The target was a helix-turn-helix domain protein from Alphaproteobacteria.

Target sequence: MLAKMGQAQSSETTELRQAAGAWMREAREARGISQRELAKLLQLDYYTFISQLENGRGRIPPNRYRDWAEALGMDHKIFAKQLLMYYDPVTYEILFADDVTAAGHQEG

Starting nanobody, numbered sequentially along the chain: QLQLVESGGGLVQAGGSMRLSCAASGTIKNDLMGWHRQAPGKQRELVAKIWFSRTRYDDSVKGRFTISRDNTKNTVYLQMNSLKVEDTAVYYCAALRGPGFADVYWGQGTQVTVSS

This is the structural model for those sequences.
């Protein structure tokens, strides 16, 4: 069980990191700022960290979530929820399973 | 504005098999994709969902139905085996995206009728 989950999670982790990267790129581009400008807002030494994140490599450290949300012009809770979905899908499902079910069956 | 179109429904004998397809007008690789069904006089219910490599099934179809996706074709499938009369319904494809999966898109549905 755990070995199979580990392998599936490794492949899934790559897909989720790529999805997170695409989402971050879209948010940055919606703000109309370059990777270098975002790096300056975040006080990063170099913009290549942002380039790597947008290409699905690495992750935003949790202690920087507020800084990134502000730099991208996003609500802190929305930003954190979206990253939890990409970075910890198991916890996300535990916390929000009813939201997914309700969205599929919600009557207006 | 994502569009979803279901196909593959029709009439099938109990015990038979059928494969539904859901073609999307754009990329769905990051979406939670689902199949739902609505039988006459009943509320729409989740049948199966897939998000990346995570799948879940309603207990009534577990072991008989398989959801899958082909991201290169922007298509989601529902393979339905060992069909029962109780599986008769309109089957809908759904795509959920955005924070908390709050952005929801539905297809128009495809009828599946299982005769005894």

All structures and outcomes described here were predicted by computation, and none was measured.

## Mutant 1: G100E

Gly100, in the binder's CDR3, made a backbone hydrogen bond to target Tyr92. With glutamate there, the mutant ranked level with the starting design, which remained the incumbent. The backbone now bonded to target Gln82 instead, apparently an even trade.

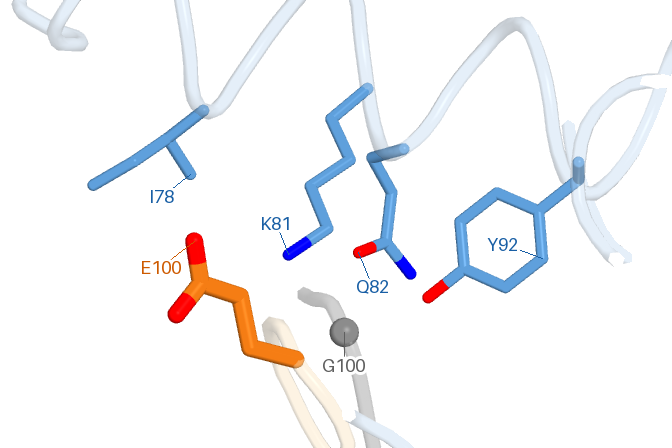
G100E, with the old side chain gray, the new one orange, and target Ile78, Lys81, Gln82 and Tyr92 blue. Each close-up shows one of several predicted models, with close polar atoms joined by dashes; only those that persist from model to model count as bonds in the text.

## Mutant 2: R54N+F101Y+D103P

Arg54 in CDR2 formed salt bridges with target Glu12 and Glu93 and lay against Pro89. In CDR3, Phe101 touched target Met85 and Tyr92, while Asp103 had no regular partner. The mutant ranked lower and could not be placed reliably on the target. Lost charge pairing, the added hydroxyl or proline's backbone constraint could each have contributed.

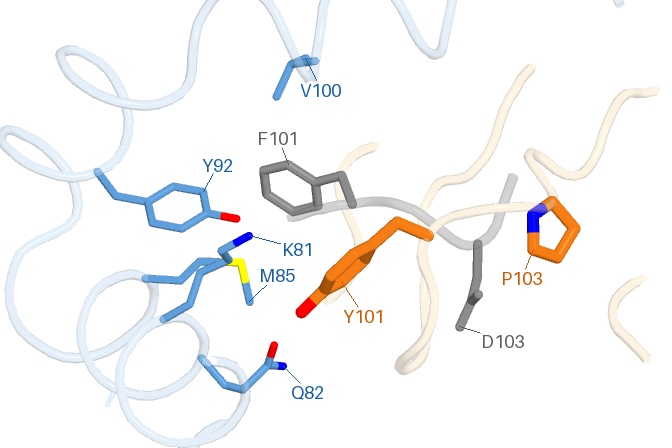
F101Y and D103P laid onto the earlier pose, with target Lys81, Gln82, Met85, Tyr92 and Val100.

## Mutant 3: G100Y

Tyrosine replaced binder Gly100, whose backbone bonded to target Tyr92. The ranking hardly moved, and the incumbent stayed. The new ring met target Ile78, a gain perhaps offset by losing the hydrogen bond and the contact between framework Trp106 and target Gly104.

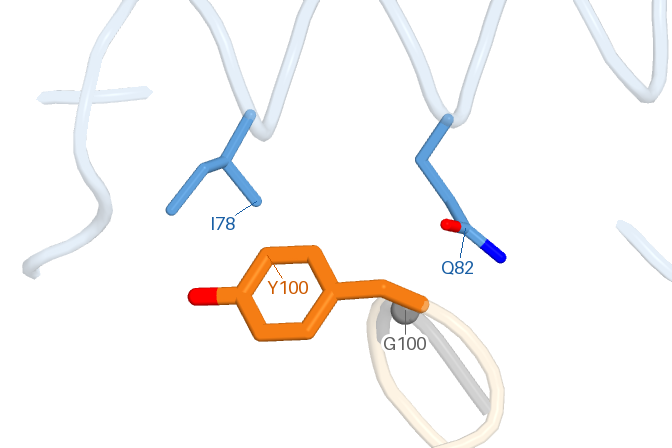
G100Y beside target Ile78 and Gln82, with the old binder laid onto the new pose.

## Mutant 4: K49L+F101M

Lys49 in CDR2 rested against target Val100, and binder Phe101 against target Met85 and Tyr92. This pair ranked lower, with no dependable binding mode. Flexible methionine may have been a poor substitute for a flat ring, though the lysine change could equally have been responsible.

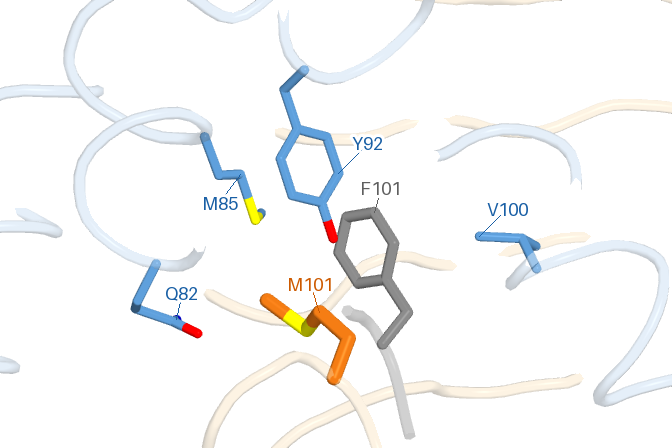
F101M with target Gln82, Met85, Tyr92 and Val100.

## Mutant 5: F52Q

Phe52 in CDR2 covered Glu15, Leu16 and Ala19 on one target helix. Glutamine in its place ranked lower and left the binder's position uncertain. This single change suggested that the patch, largely hydrocarbon despite the glutamate, preferred a nonpolar ring to an amide.

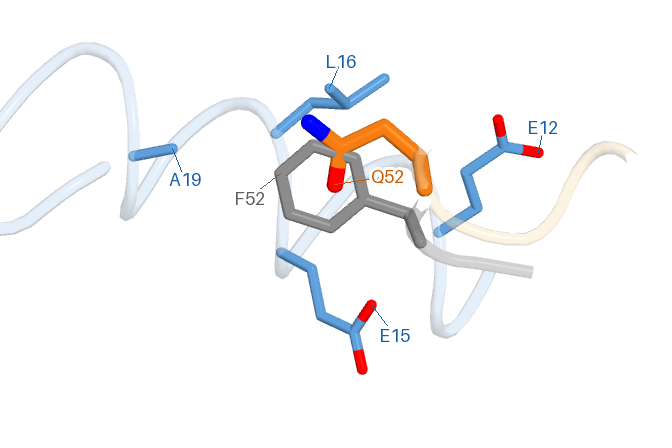
F52Q with target Glu12, Glu15, Leu16 and Ala19.

## Mutant 6: F52Y+G98M+F101L

Binder Phe52 lay on target Glu15, Leu16 and Ala19; in CDR3, Gly98 grazed target Gln82 and Phe101 met target Met85 and Tyr92. The combination ranked lower. No clear pose emerged to distinguish an unwelcome hydroxyl at 52 from crowding at 98 or a missing ring at 101.

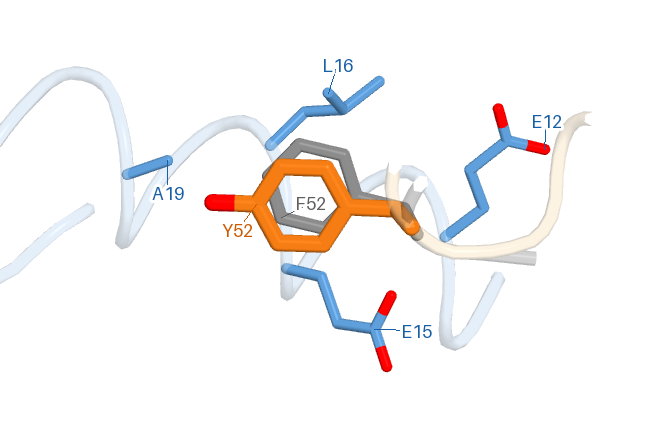
F52Y alongside target Glu12, Glu15, Leu16 and Ala19.

## Mutant 7: W51V+R54Y+P99H

Trp51 in CDR2 spanned target Leu16, Met85 and Pro89. Binder Arg54 paired with target Glu12 and Glu93, and Pro99 in CDR3 touched target Ile78 and Gln82. Changing all three gave a mutant that ranked lower and lacked a convincing pose. Valine may have underfilled the hydrophobic site, although its effect was not isolated here.

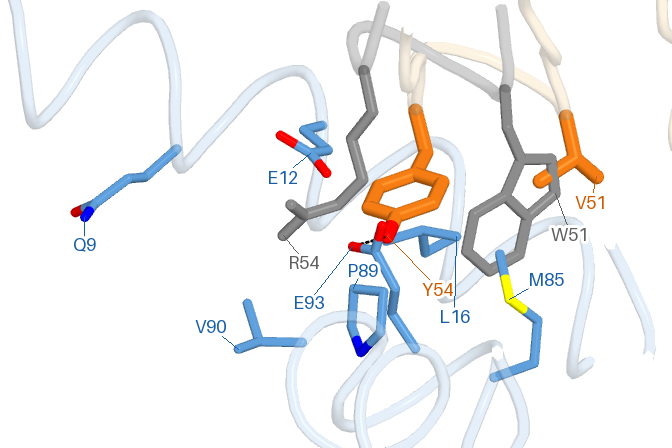
R54Y and W51V with target Glu12, Leu16, Met85, Pro89 and Glu93.

## Mutant 8: N30I+F52N+F101I

Asn30 in CDR1 touched target Ala19, binder Phe52 covered that same helix, and binder Phe101 met target Met85 and Tyr92. The result ranked lower than the incumbent. Its placement was unresolved, plausibly because two aromatic contacts had been removed at once.

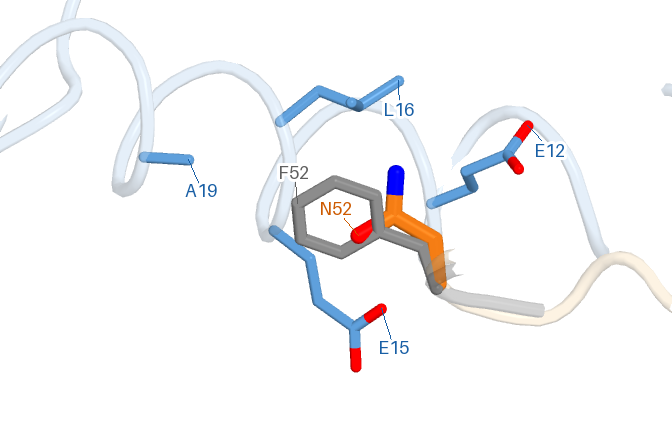
F52N laid onto the earlier pose, with target Glu12, Glu15, Leu16 and Ala19.

## Mutant 9: W51F

Binder Trp51, lying across target Leu16, Met85 and Pro89, became phenylalanine. This mutant ranked higher and became the incumbent. In a shifted pose, Phe51 kept target Leu16 and Met85 and exchanged Pro89 for Tyr86. Binder Arg56 reached target Glu93, binder Pro99 reached target Met74, and the binder's Gly98 backbone hydrogen-bonded to target Gln82. The smaller ring probably preserved the hydrophobic contact while letting both loops settle more favorably.

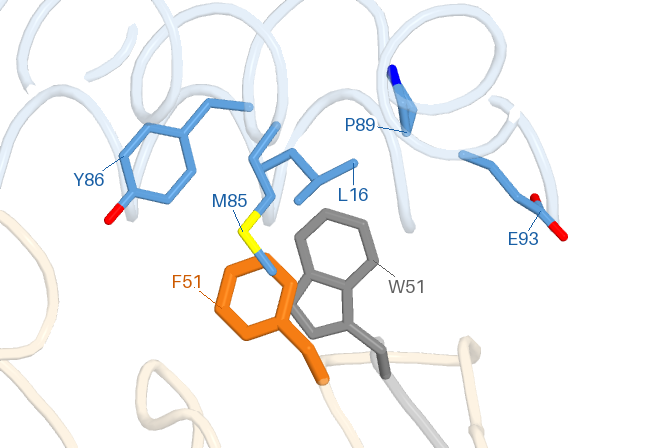
W51F with target Leu16, Met85, Tyr86, Pro89 and Glu93.

## Mutant 10: A102E

Ala102 in CDR3 had no persistent contact with the target. Glutamate left the ranking essentially unchanged and was not kept. It found no partner either, but the pose shifted: binder Phe51 traded target Leu16 and Tyr86 for Pro89, binder Leu32 gained target Glu93, and binder Asn30 lost target Ala19. Gains and losses seemed to cancel.

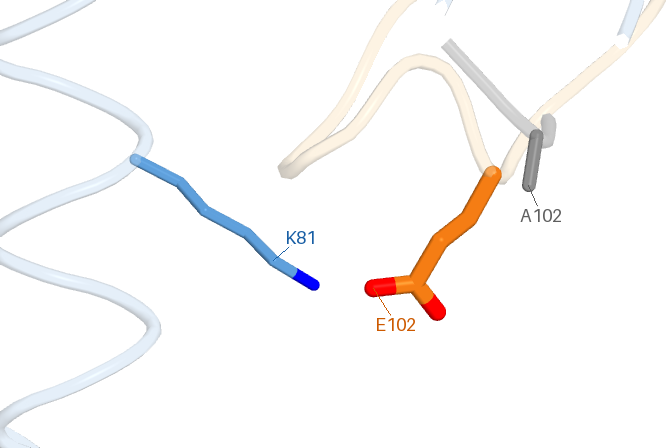
A102E and target Lys81, with the old binder laid onto the new pose.

## Mutant 11: S53G+R54I+D103P

Ser53 in CDR2 hydrogen-bonded to target Glu12, while binder Arg54 touched target Pro89 and paired with Glu93. Binder Asp103 had no steady partner. The mutant ranked far lower, without a trustworthy pose. Removing two polar links may have loosened CDR2, and the glycine and proline could also have altered the loop shapes.

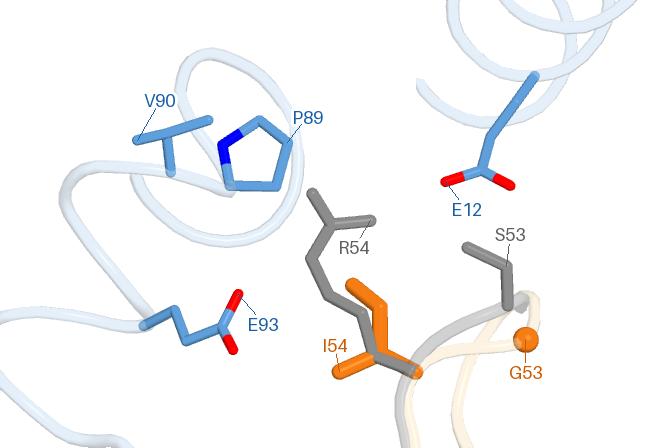
R54I and S53G laid onto the earlier pose, with target Glu12, Pro89, Val90 and Glu93.

## Mutant 12: S53N+G98L

Both binder residues made hydrogen bonds, Ser53 to target Glu12 and Gly98, through its backbone, to target Gln82. Their replacements ranked far lower, and the complex was poorly defined. One or both sites probably needed a small residue to approach the target closely.

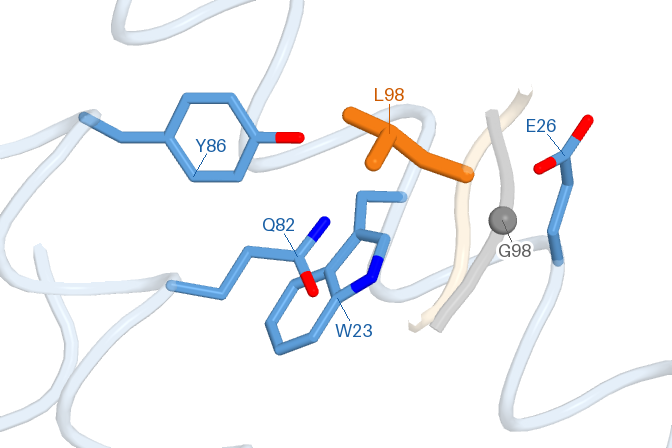
G98L laid onto the earlier pose, with target Trp23, Glu26, Gln82 and Tyr86.

## Mutant 13: R54M+R56H+F101K

Arg54 and Arg56 in CDR2 both formed salt bridges with target Glu93, and binder Phe101 now sat on target Gln82 and Met85. This set ranked far lower and gave no reliable arrangement. Likely costs included losing both salt bridges and putting a charge against the target's nonpolar methionine.

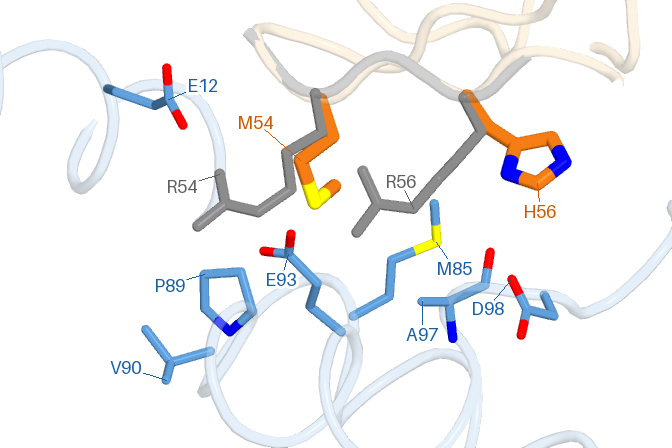
R54M and R56H laid onto the earlier pose, with target Pro89, Glu93, Ala97 and Asp98.

## Mutant 14: G100Y

Tyrosine again replaced binder Gly100, whose backbone now bonded to target Gln82. On the W51F background it ranked lower, and the binder had no well-defined position. The shifted loop may have left less room for a ring that the starting design had tolerated.

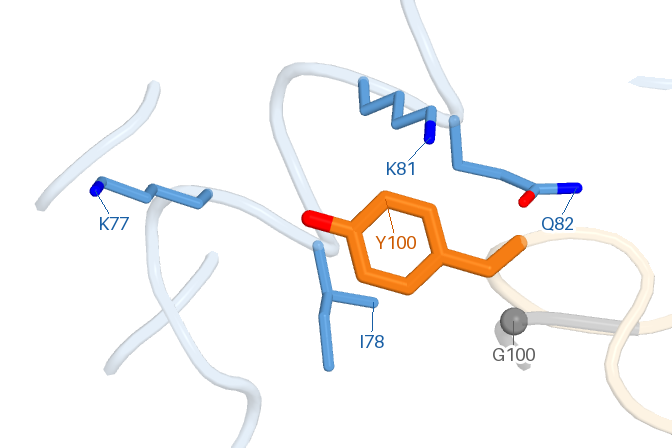
G100Y with target Lys77, Ile78, Lys81 and Gln82.

## Mutant 15: S53T+R54N+L96Q

Binder Ser53 bonded to target Glu12, binder Arg54 engaged target Pro89 and Glu93, and Leu96 in CDR3 touched target Thr101. The mutant ranked lower and adopted a different pose. Thr53 kept the hydrogen bond, but Asn54 only brushed target Glu12, Pro89 and Val90, and Gln96 skimmed target Asp98 and Val100. The amides apparently failed to replace the lost contacts.

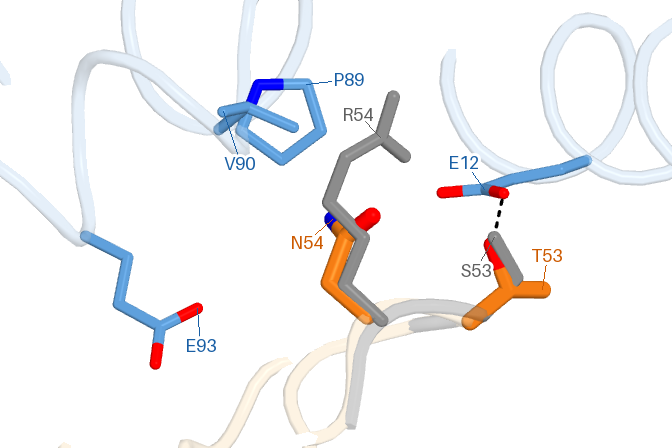
R54N and S53T with target Glu12, Pro89, Val90 and Glu93, the old binder laid onto the new pose.

## Mutant 16: F51V

Binder Phe51 nestled among target Leu16, Met85 and Tyr86. Valine ranked far lower, with no credible pose. Hydrophobic character alone seemed insufficient: a short branched side chain probably could not span a site that tryptophan had reached and phenylalanine had fitted better.

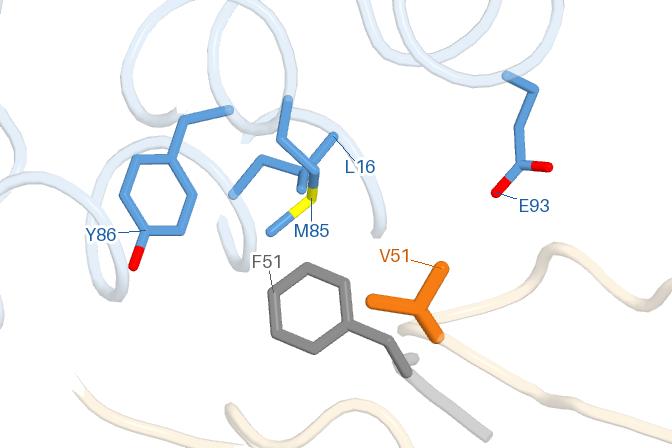
F51V with target Leu16, Met85, Tyr86 and Glu93.

## Mutant 17: N30M+R56L

Binder Asn30 touched target Ala19, while binder Arg56 paired with target Glu93 and lay against Ala97. The mutant ranked about even with the incumbent, which stayed. Met30 still met target Ala19, and Leu56 made no lasting contact. As the pose shifted, binder Phe51 moved from target Leu16 and Tyr86 to Pro89 and Glu93, perhaps compensating for the lost salt bridge.

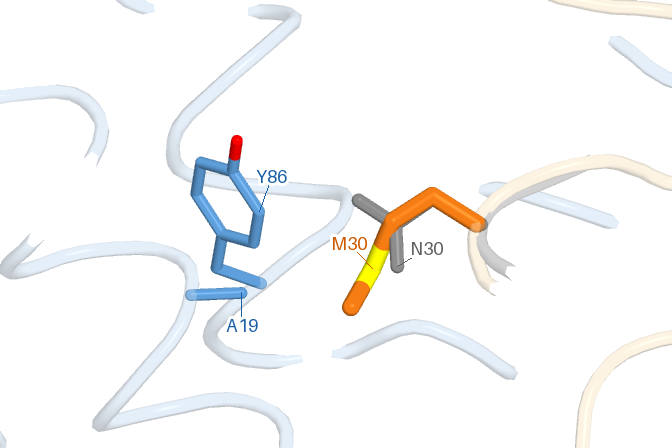
N30M with target Ala19 and Tyr86, the old binder laid onto the new pose.

## Mutant 18: R54Y+L96T+F101W

Binder Arg54 engaged target Pro89 and Glu93, binder Leu96 touched target Thr101, and binder Phe101 lay on target Gln82 and Met85. Together these changes ranked far higher, and all three joined W51F in the incumbent.

Tyr54 rested on target Pro89, Thr96 hydrogen-bonded to the backbone of target Ala102, and Trp101 retained the phenylalanine's partners. Binder Ser53 added a backbone hydrogen bond to target Glu12, and binder Pro99 reached target Glu26 and Ala27, although binder Arg56 stopped packing against target Glu93. A ring against proline, a broader aromatic face and new hydrogen bonds could all have helped, but no single change could be credited.

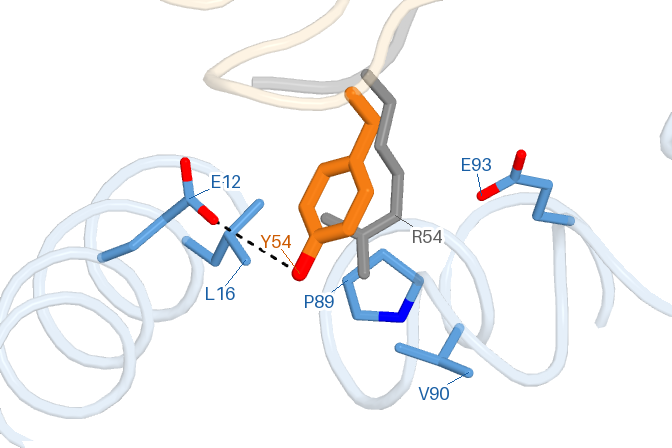
R54Y with target Glu12, Leu16, Pro89, Val90 and Glu93.

## Mutant 19: L32E+D103T

Leu32 in CDR1 touched target Ala102, and binder Asp103 now sat near the like charge of target Glu26. The pair ranked higher and was carried forward. Neither new residue held a steady contact, but framework Leu46 gained target Val100 and binder Trp101 gained target Lys81 and Tyr92. Binder Arg56 lost a hydrogen bond to the backbone of target Ala97. Relief of charge repulsion was a plausible explanation, though it was not isolated, and the contacts revealed no role for Glu32.

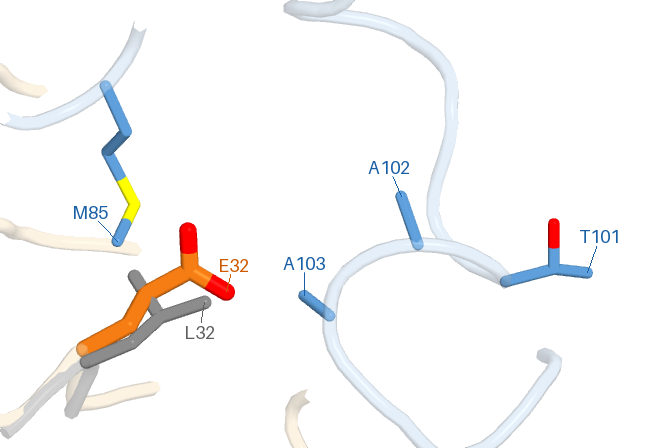
L32E with target Met85, Thr101, Ala102 and Ala103.

## The resulting design

The best design overall carried L32E+W51F+R54Y+L96T+F101W+D103T. It ranked far higher than the start, and its interface was predicted with confidence.

Final sequence: QLQLVESGGGLVQAGGSMRLSCAASGTIKNDEMGWHRQAPGKQRELVAKIFFSYTRYDDSVKGRFTISRDNTKNTVYLQMNSLKVEDTAVYYCAATRGPGWATVYWGQGTQVTVSS

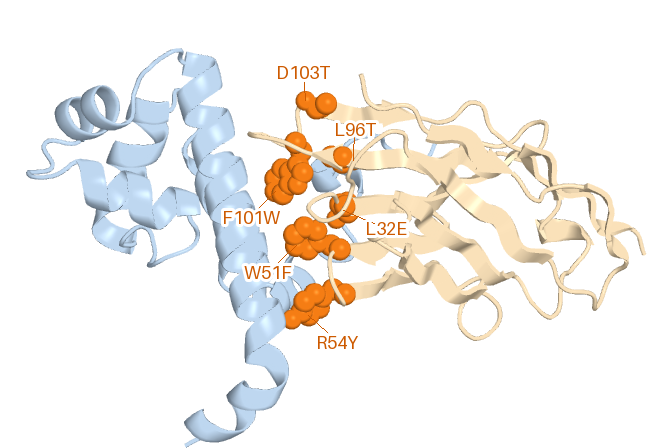
The whole final complex, with the target pale blue, the binder pale orange and the side chains that differ from the start as orange spheres.

## What this target wanted from a binder

The predictions favored aromatic side chains from CDR2 and CDR3 laid against the target's helices. Single changes gave the firmest evidence, supporting binder Phe51 on target Leu16, Met85 and Tyr86, and binder Phe52 along the target helix from Glu12 to Ala19. Binder Tyr54 on target Pro89, Val90 and Glu93, and binder Trp101 among target Ile78, Lys81, Gln82, Met85 and Tyr92, were favored as a group with Thr96.

Small residues completed the modelled interface. Binder Ser53 bonded to target Glu12, the backbones of binder Gly98 and Gly100 bonded to target Gln82, and binder Pro99 fitted against target Trp23, Glu26, Ala27 and Met74.

The predictions disfavored valine at binder position 51, glutamine at 52 and, once Phe51 was present, tyrosine at 100. With less certainty, because the changes came in combinations, they also argued against bulk at 98, a nonaromatic residue at 101, and either proline at 103 or a negative charge there close to target Glu26.